Our target is a pentapeptide repeat-containing protein from Micromonospora. The site lies near the beginning of its sequence, where a short strand and the surrounding loops offer backbone groups for hydrogen bonding, a tryptophan, and several leucines and alanines.

Here is the target, which may be one domain of the full protein: MPSQLDSRTGWLKLCKTDLRGANLEFASLRWCTLGGATMPAVLSGARMFGCQFEGAKGAVVGPVFVDEEATRFLGGGELEEWLSTQGAESVQVVG

And here is our starting design, a minibinder of 65 residues: PSAVDRAYARRTLRAILSAIVTPDSDMTVTDEGTVTVDGREFETIPEYVELAREVYAEVKAEKAA

In silico complex, binder last:
Amino acid sequence: MPSQLDSRTGWLKLCKTDLRGANLEFASLRWCTLGGATMPAVLSGARMFGCQFEGAKGAVVGPVFVDEEATRFLGGGELEEWLSTQGAESVQVVG
Amino acid sequence: PSAVDRAYARRTLRAILSAIVTPDSDMTVTDEGTVTVDGREFETIPEYVELAREVYAEVKAEKAA
Repeated sequence: MPSQLDSRTGWLKLCKTDLRGANLEFASLRWCTLGGATMPAVLSGARMFGCQFEGAKGAVVGPVFVDEEATRFLGGGELEEWLSTQGAESVQVVG
Repeated sequence: PSAVDRAYARRTLRAILSAIVTPDSDMTVTDEGTVTVDGREFETIPEYVELAREVYAEVKAEKAA
């Protein structure tokens, strides 16, 4: 964990960024700000298998696909739990 | 920004731009670091504006091939 990177959490903001249906499989969102509760990143329908979330924070709109076969389509509390297992304990799911 | 921070930023920018860039895309970026690709928008900081351009060019070329 970088010790000197306070601006890292503000270096990328996905506030109201429209990523609906995007293929983010194996992408890294480590240390990103995914917006806030009033301006979340919009990830509805996105494919997120293998996506890295360590250190990510903020808020997103789901539901998203979390498995390779695109059979697990998670939203709400289920998505929050999944994000926690991926290291994104500070990411809220809205809507 | 440190070399470690820049390396992380590059990986993240590549993930985002790979998700939204197409062969026909056009990107604009402001001095403040707002990046727009075909109406999809995100914000970075001024220090990474040139990095975003580098990554966009790489991604664009890969998708156009």

The binder meets the site with its first helix, its third strand and the loop that follows. Each step mutates the best design so far, which we call the template. Every structure and outcome here comes from a structural model, so treat them as likely but untested predictions.

## Step 1: E43Q

We begin with E43Q, in the binder's third strand, and predicted binding is about the same. Glu43 makes a backbone-to-backbone hydrogen bond with the target's Lys13, and glutamine keeps it. The negative charge seems dispensable here. We stay with the starting template.

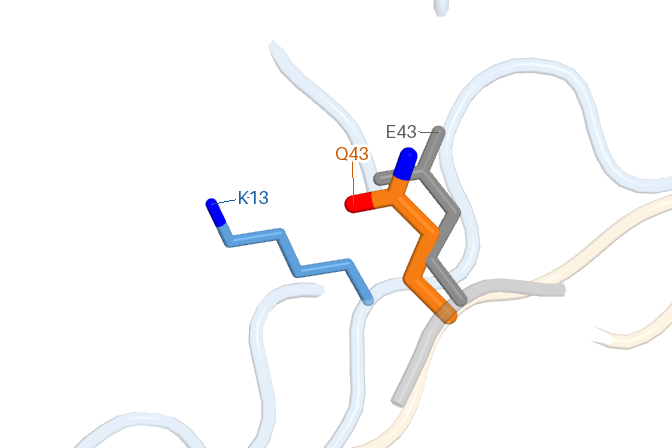
Here is E43Q beside target Lys13, with the old side chain in gray, the new one in orange and the target residue in blue. Only one of the repeated predictions is pictured each time, with dashes for its possible hydrogen bonds; the description keeps to bonds found in a majority of the models.

## Step 2: Y8N

With Y8N, in the first helix, predicted affinity rises sharply. Tyr8 only grazes the target's Arg30, whereas Asn8 rests against its Ser28. Elsewhere, binder Thr12, Ile16 and Glu47 pick up target Ala27, Leu19 and Leu5, respectively, although binder Ile45 loses its backbone hydrogen bond to target Trp11. The smaller side chain may let the helix settle more comfortably against the target's loops. This becomes our template.

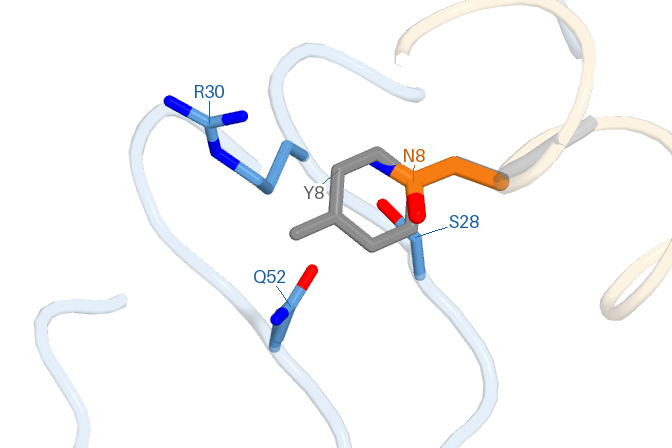
Y8N is shown with target Ser28, Arg30 and Gln52, the old binder overlaid on the new pose.

## Step 3: Y48H

Now take Y48H, in the loop after the third strand: the design is a far poorer predicted binder. Tyrosine and histidine both lie against the target's Trp11, and the only contact lost is between binder Glu47 and target Leu5. That hardly explains so large a drop, but a smaller, more polar ring may be a worse partner for tryptophan. We keep Tyr48.

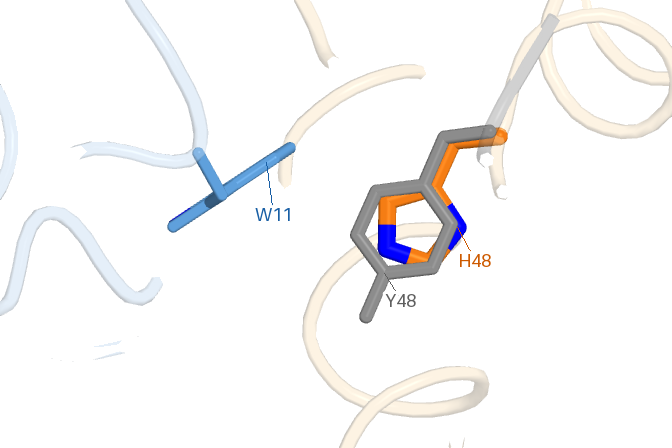
This view shows Y48H next to target Trp11.

## Step 4: I20D

I20D, in the first helix, is predicted to bind worse. Ile20 brushes the target's Asp18 and Leu19, while aspartate finds no lasting partner. Binder Glu41 trades its hydrogen bond to target Thr17 for backbone bonds with Cys15 and Lys16, and binder Ala19 and Glu47 lose their packing. A negative charge near the target's Asp18 may be unwelcome. The template stands.

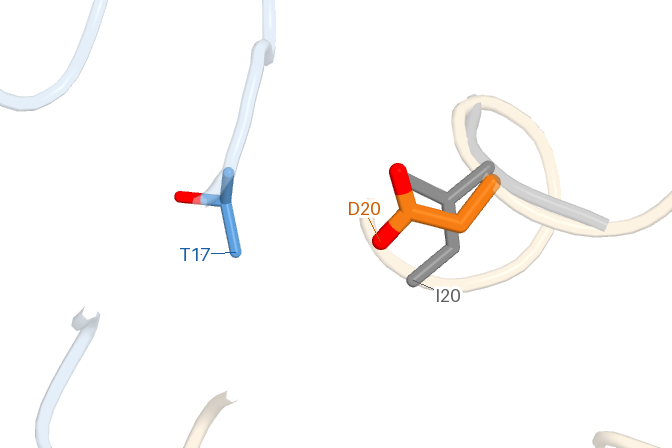
I20D appears with target Thr17, the old binder superimposed on the new pose.

## Step 5: N8Y and F42H

Here N8Y comes together with F42H, and predicted binding is much weaker. The restored Tyr8 touches target Ser28 and hydrogen-bonds to Gln52. In the binder's strand, Phe42 lies against target Leu12, while histidine instead meets Leu14, Cys15 and Thr17 and bonds to the Cys15 backbone. Binder Ile16 also leaves Leu12.

So new hydrogen bonds do not guarantee a gain. Undoing step 2 probably costs something, and losing hydrophobic cover on Leu12 may too, but we cannot apportion the damage. Neither mutation is kept.

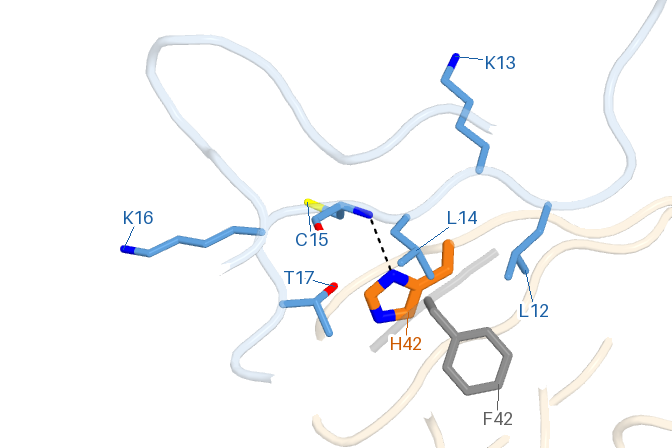
F42H is drawn with the target stretch from Leu12 to Thr17.

## Step 6: D5E

Predicted affinity falls with D5E, early in the first helix. Asp5 sits against the target's Ser7, which glutamate only skims, and binder Glu47 loses target Leu5. Since the charge is unchanged, the extra length may simply fit less well. Asp5 stays.

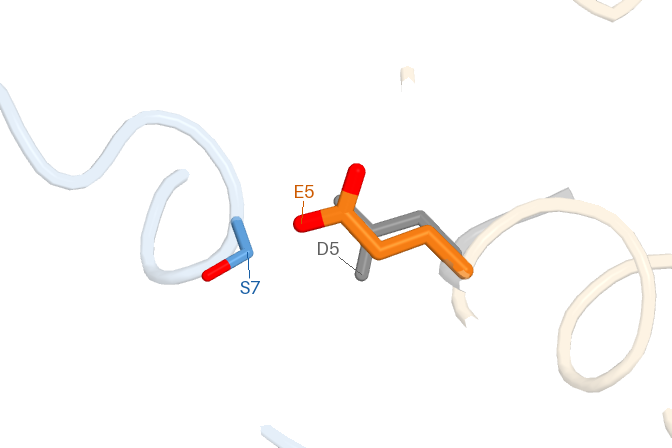
We see D5E alongside target Ser7.

## Step 7: D5E and T44V

Pair D5E with T44V, and predicted affinity is essentially level with the template's. Glu5 has no stable contact with the target. In the third strand, Thr44 hydrogen-bonds to the backbone of target Trp11; valine packs against that residue instead, and binder Ile45 regains its backbone bond there. Because D5E alone is a setback, we can infer that valine compensates for it. Still, the template does not change.

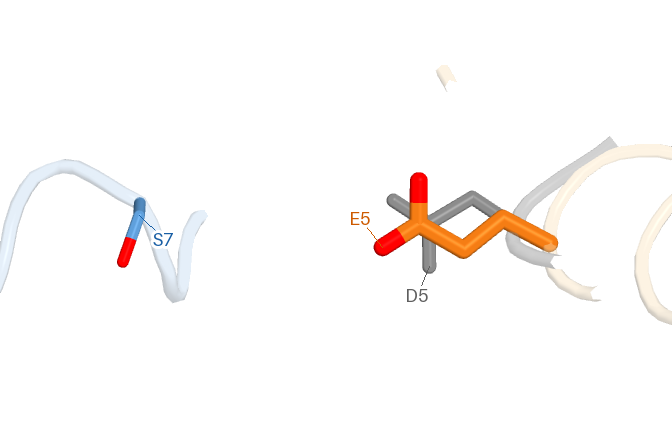
The D5E mutation of this pair is shown with target Ser7.

## Step 8: R40N

R40N, in the third strand, makes the design more likely to bind, by the model. Arg40 makes only glancing contact with target Asp18. The shorter asparagine hydrogen-bonds to that residue's backbone and nestles against Thr17. Next door, binder Glu41 gains backbone bonds with target Cys15 and Lys16, though contacts with target Leu19 and Leu5 disappear.

Asparagine plausibly helps the strands pair along a greater length. Those Glu41 bonds also appear in step 4, however, so they are not sufficient by themselves. We carry R40N forward.

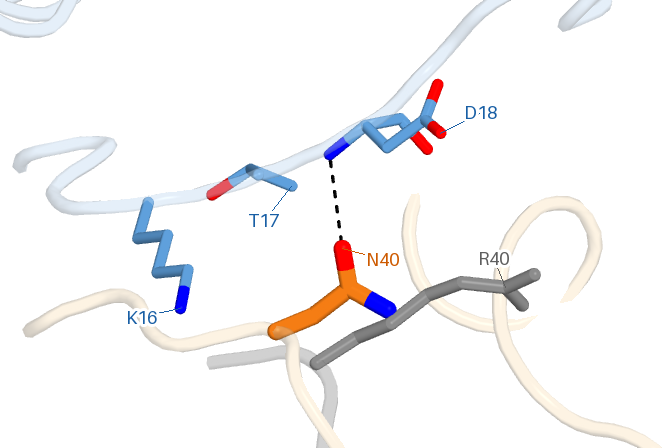
R40N is shown with target Lys16, Thr17 and Asp18.

## Step 9: T44V and P46L

Next come T44V and P46L, and predicted binding is stronger. Once again, position 44 exchanges a hydrogen bond to the backbone of target Trp11 for packing against it. In the binder's loop, neither Pro46 nor Leu46 holds a steady target contact. A nonpolar valine should suit tryptophan, as step 7 suggests, but replacing proline could also help by freeing the loop's backbone. Both mutations join the template.

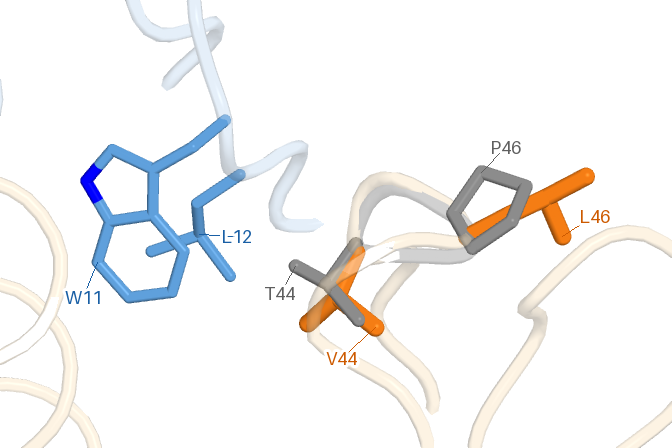
T44V and P46L appear with target Trp11 and Leu12.

## Step 10: T12N

Back in the first helix, T12N is predicted to bind far worse. Thr12 does double duty, touching target Trp11 and Ala27 while hydrogen-bonding to the backbone of Ser28. Asparagine keeps the packing but loses the bond, and binder Asn8 and Ala15 lose their hold on target Ser28 and Leu24. Threonine's compact shape probably puts its hydroxyl just where the helix needs an anchor. We retain it.

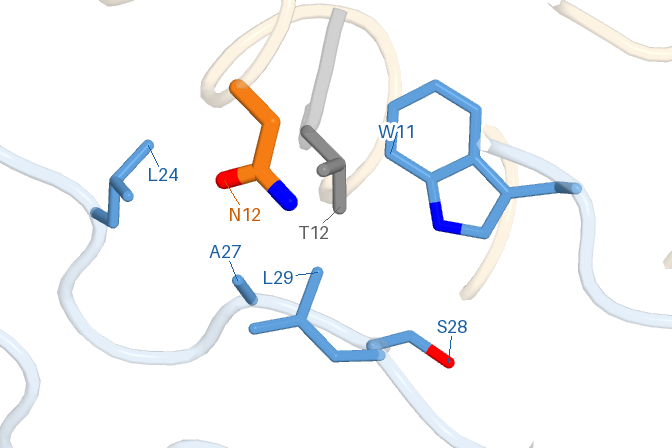
Around T12N we see target Trp11, Leu24, Ala27, Ser28 and Leu29.

## Step 11: E43S

E43S, in the third strand, gives a poorer predicted binder. In this template, Glu43 packs against target Lys13 and Cys15 as well as making its backbone bond to Lys13. Serine preserves only the bond. Recall that glutamine is tolerated in step 1, albeit on an earlier template: reach seems to matter more than charge. Glu43 remains.

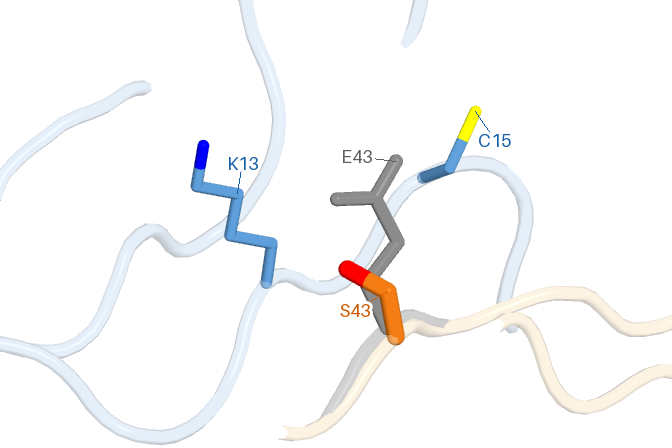
E43S is drawn beside target Lys13 and Cys15.

## Step 12: A19H and Y48V

When A19H in the helix accompanies Y48V in the loop, predicted affinity falls. Ala19 touches target Ala22, and histidine adds Leu19, Gly21 and a hydrogen bond to the Arg20 backbone. Val48, like tyrosine, contacts target Trp11. Step 3 makes the loss of tyrosine a reasonable suspect, although this pair cannot tell us whether His19 helps or hurts. We leave both behind.

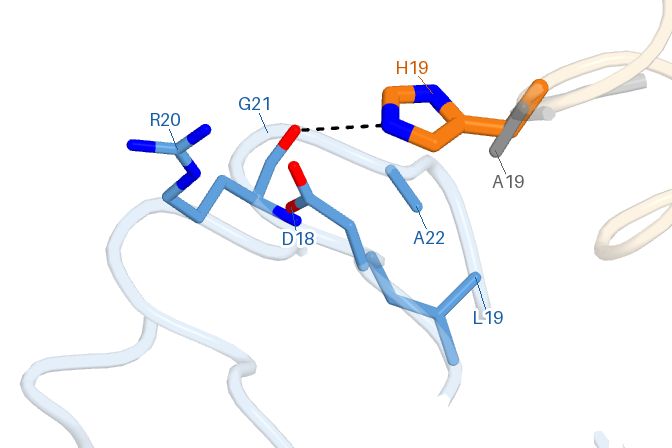
A19H is shown with the target loop from Asp18 to Ala22.

## Step 13: D5S and R11W

With D5S and R11W, both in the first helix, the design is less likely to bind, by the model. Serine loses the faint contact of Asp5 with target Ser3. Binder Arg11 hydrogen-bonds to the backbone of target Phe26; the tryptophan replacing it leans on Phe26 and bonds to the Glu25 backbone instead. Meanwhile, binder Val4 reaches the target's own Trp11, and binder Asn8 leaves Ser28. The helix may be shifting, but we cannot assign that to either mutation. The template is unchanged.

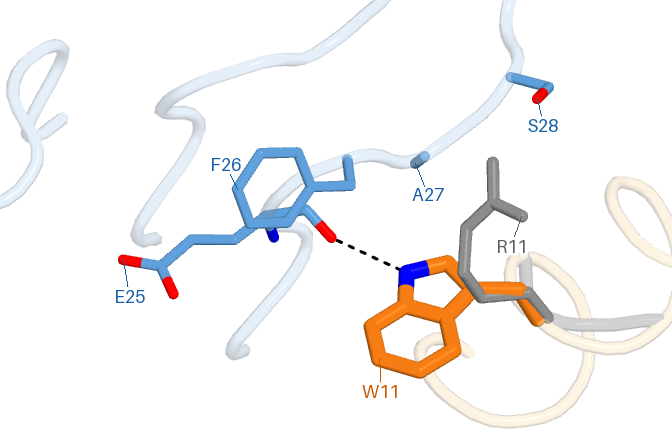
Here the binder's R11W appears with target Glu25, Phe26, Ala27 and Ser28.

## Step 14: L13V

Predicted binding is weaker with L13V, also in the first helix. Both side chains touch the target's Trp11, so the contacts alone do not explain the result. Valine is shorter and generally less comfortable in a helix, and either property could matter. We keep leucine.

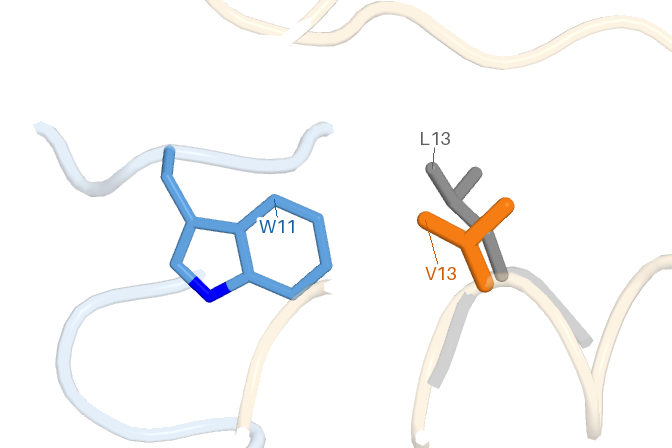
This close-up shows L13V and target Trp11.

## Step 15: T12Y and E43V

Combining T12Y with E43V makes the design far less likely to bind, by the model. In the template, Thr12 engages target Trp11, Ala27 and Ser28, while Glu43 engages Lys13 and Cys15. The mutant cannot be placed reliably, so we have no new contacts to interpret. Tyrosine may be too bulky for threonine's niche, but the strand mutation could contribute as well. Neither goes forward.

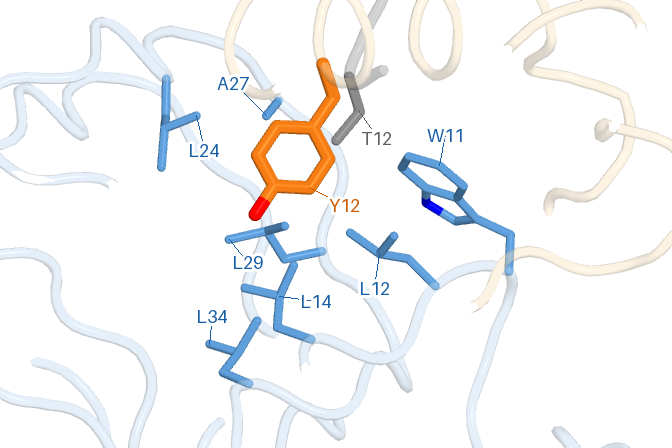
T12Y is drawn among target residues including Trp11, Leu12, Leu24 and Ala27.

## Step 16: A15G

A15G, in the first helix, leaves predicted affinity about where it is. Ala15 rests on target Leu24, whereas glycine only brushes Ala22, Asn23 and Leu24. Binder Asn8 loses target Ser28, but binder Arg11 gains packing with Phe26, and Ile16 and Ala19 with target Leu19. These changes may cancel out. The template keeps alanine.

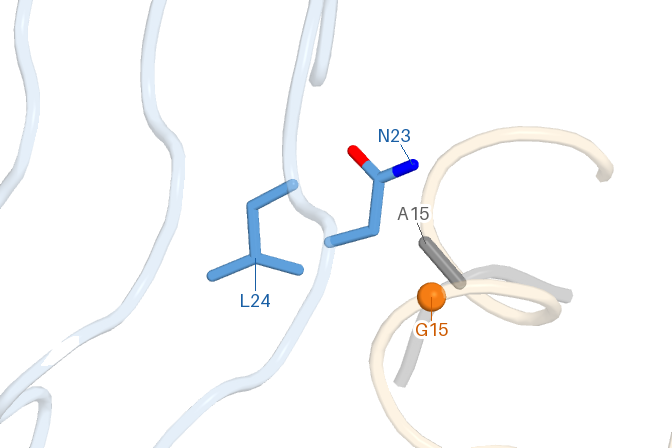
We see A15G with target Asn23 and Leu24.

## Step 17: L13H and N40Q

With L13H in the helix and N40Q in the strand, predicted affinity falls steeply. The template's Leu13 packs against target Trp11, and its Asn40 engages Thr17 and the Asp18 backbone. The mutant's position on the target is too uncertain to say what replaces those contacts. A polar ring beside tryptophan, an amide that reaches too far, or both could be responsible. We keep neither.

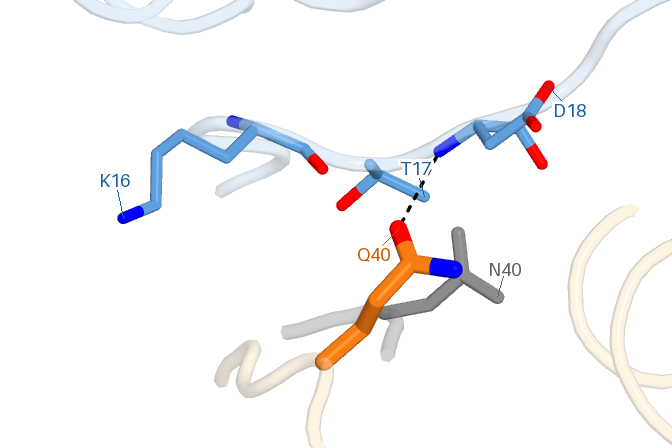
N40Q appears with target Lys16, Thr17 and Asp18.

## What this target wants

Our best design is the template from step 9. It carries Y8N, R40N, T44V and P46L, is predicted to bind far better than the start, and has a confidently modelled interface.

Here is its sequence: PSAVDRANARRTLRAILSAIVTPDSDMTVTDEGTVTVDGNEFEVILEYVELAREVYAEVKAEKAA

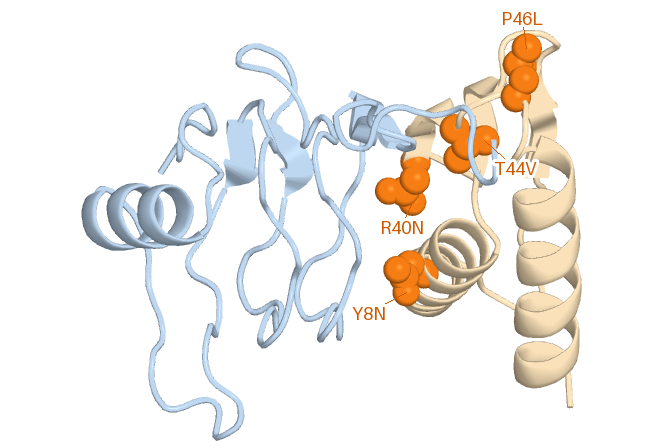
The whole final complex shows the target in pale blue, the binder in pale orange and the side chains that differ from the start as orange spheres.

So what should you take away? First, the predictions favor a largely hydrophobic cradle for the target's Trp11, built from binder Ala9, Thr12, Leu13, Val44, Ile45 and Tyr48. Leucine is preferred to valine at 13, and tyrosine strongly to histidine at 48. Valine looks useful at 44, although its gain is never separated from that of Leu46 in the final template.

Second, they favor a binder strand paired with the target's backbone from Lys13 to Lys16. On the binder, that means a short amide at 40 to reach the Asp18 backbone, and a long side chain at 43 to lie across Lys13 and Cys15. Phe42 covers the target's Leu12 and Leu14, though it is never tested alone.

Third, they favor compact polar residues where the helix meets the target's Ala27 and Ser28: asparagine at 8, and threonine at 12 with its hydrogen bond. Binder Arg11, Ala15 and Ala19 complete that face, with glycine tolerated at 15.

Finally, the predictions argue against tyrosine at binder position 8, asparagine at 12, aspartate at 20, serine at 43 and glutamate at 5. They favor preserving the fit of helix and strand together, since a design can gain contacts in one place and still be a poorer predicted binder.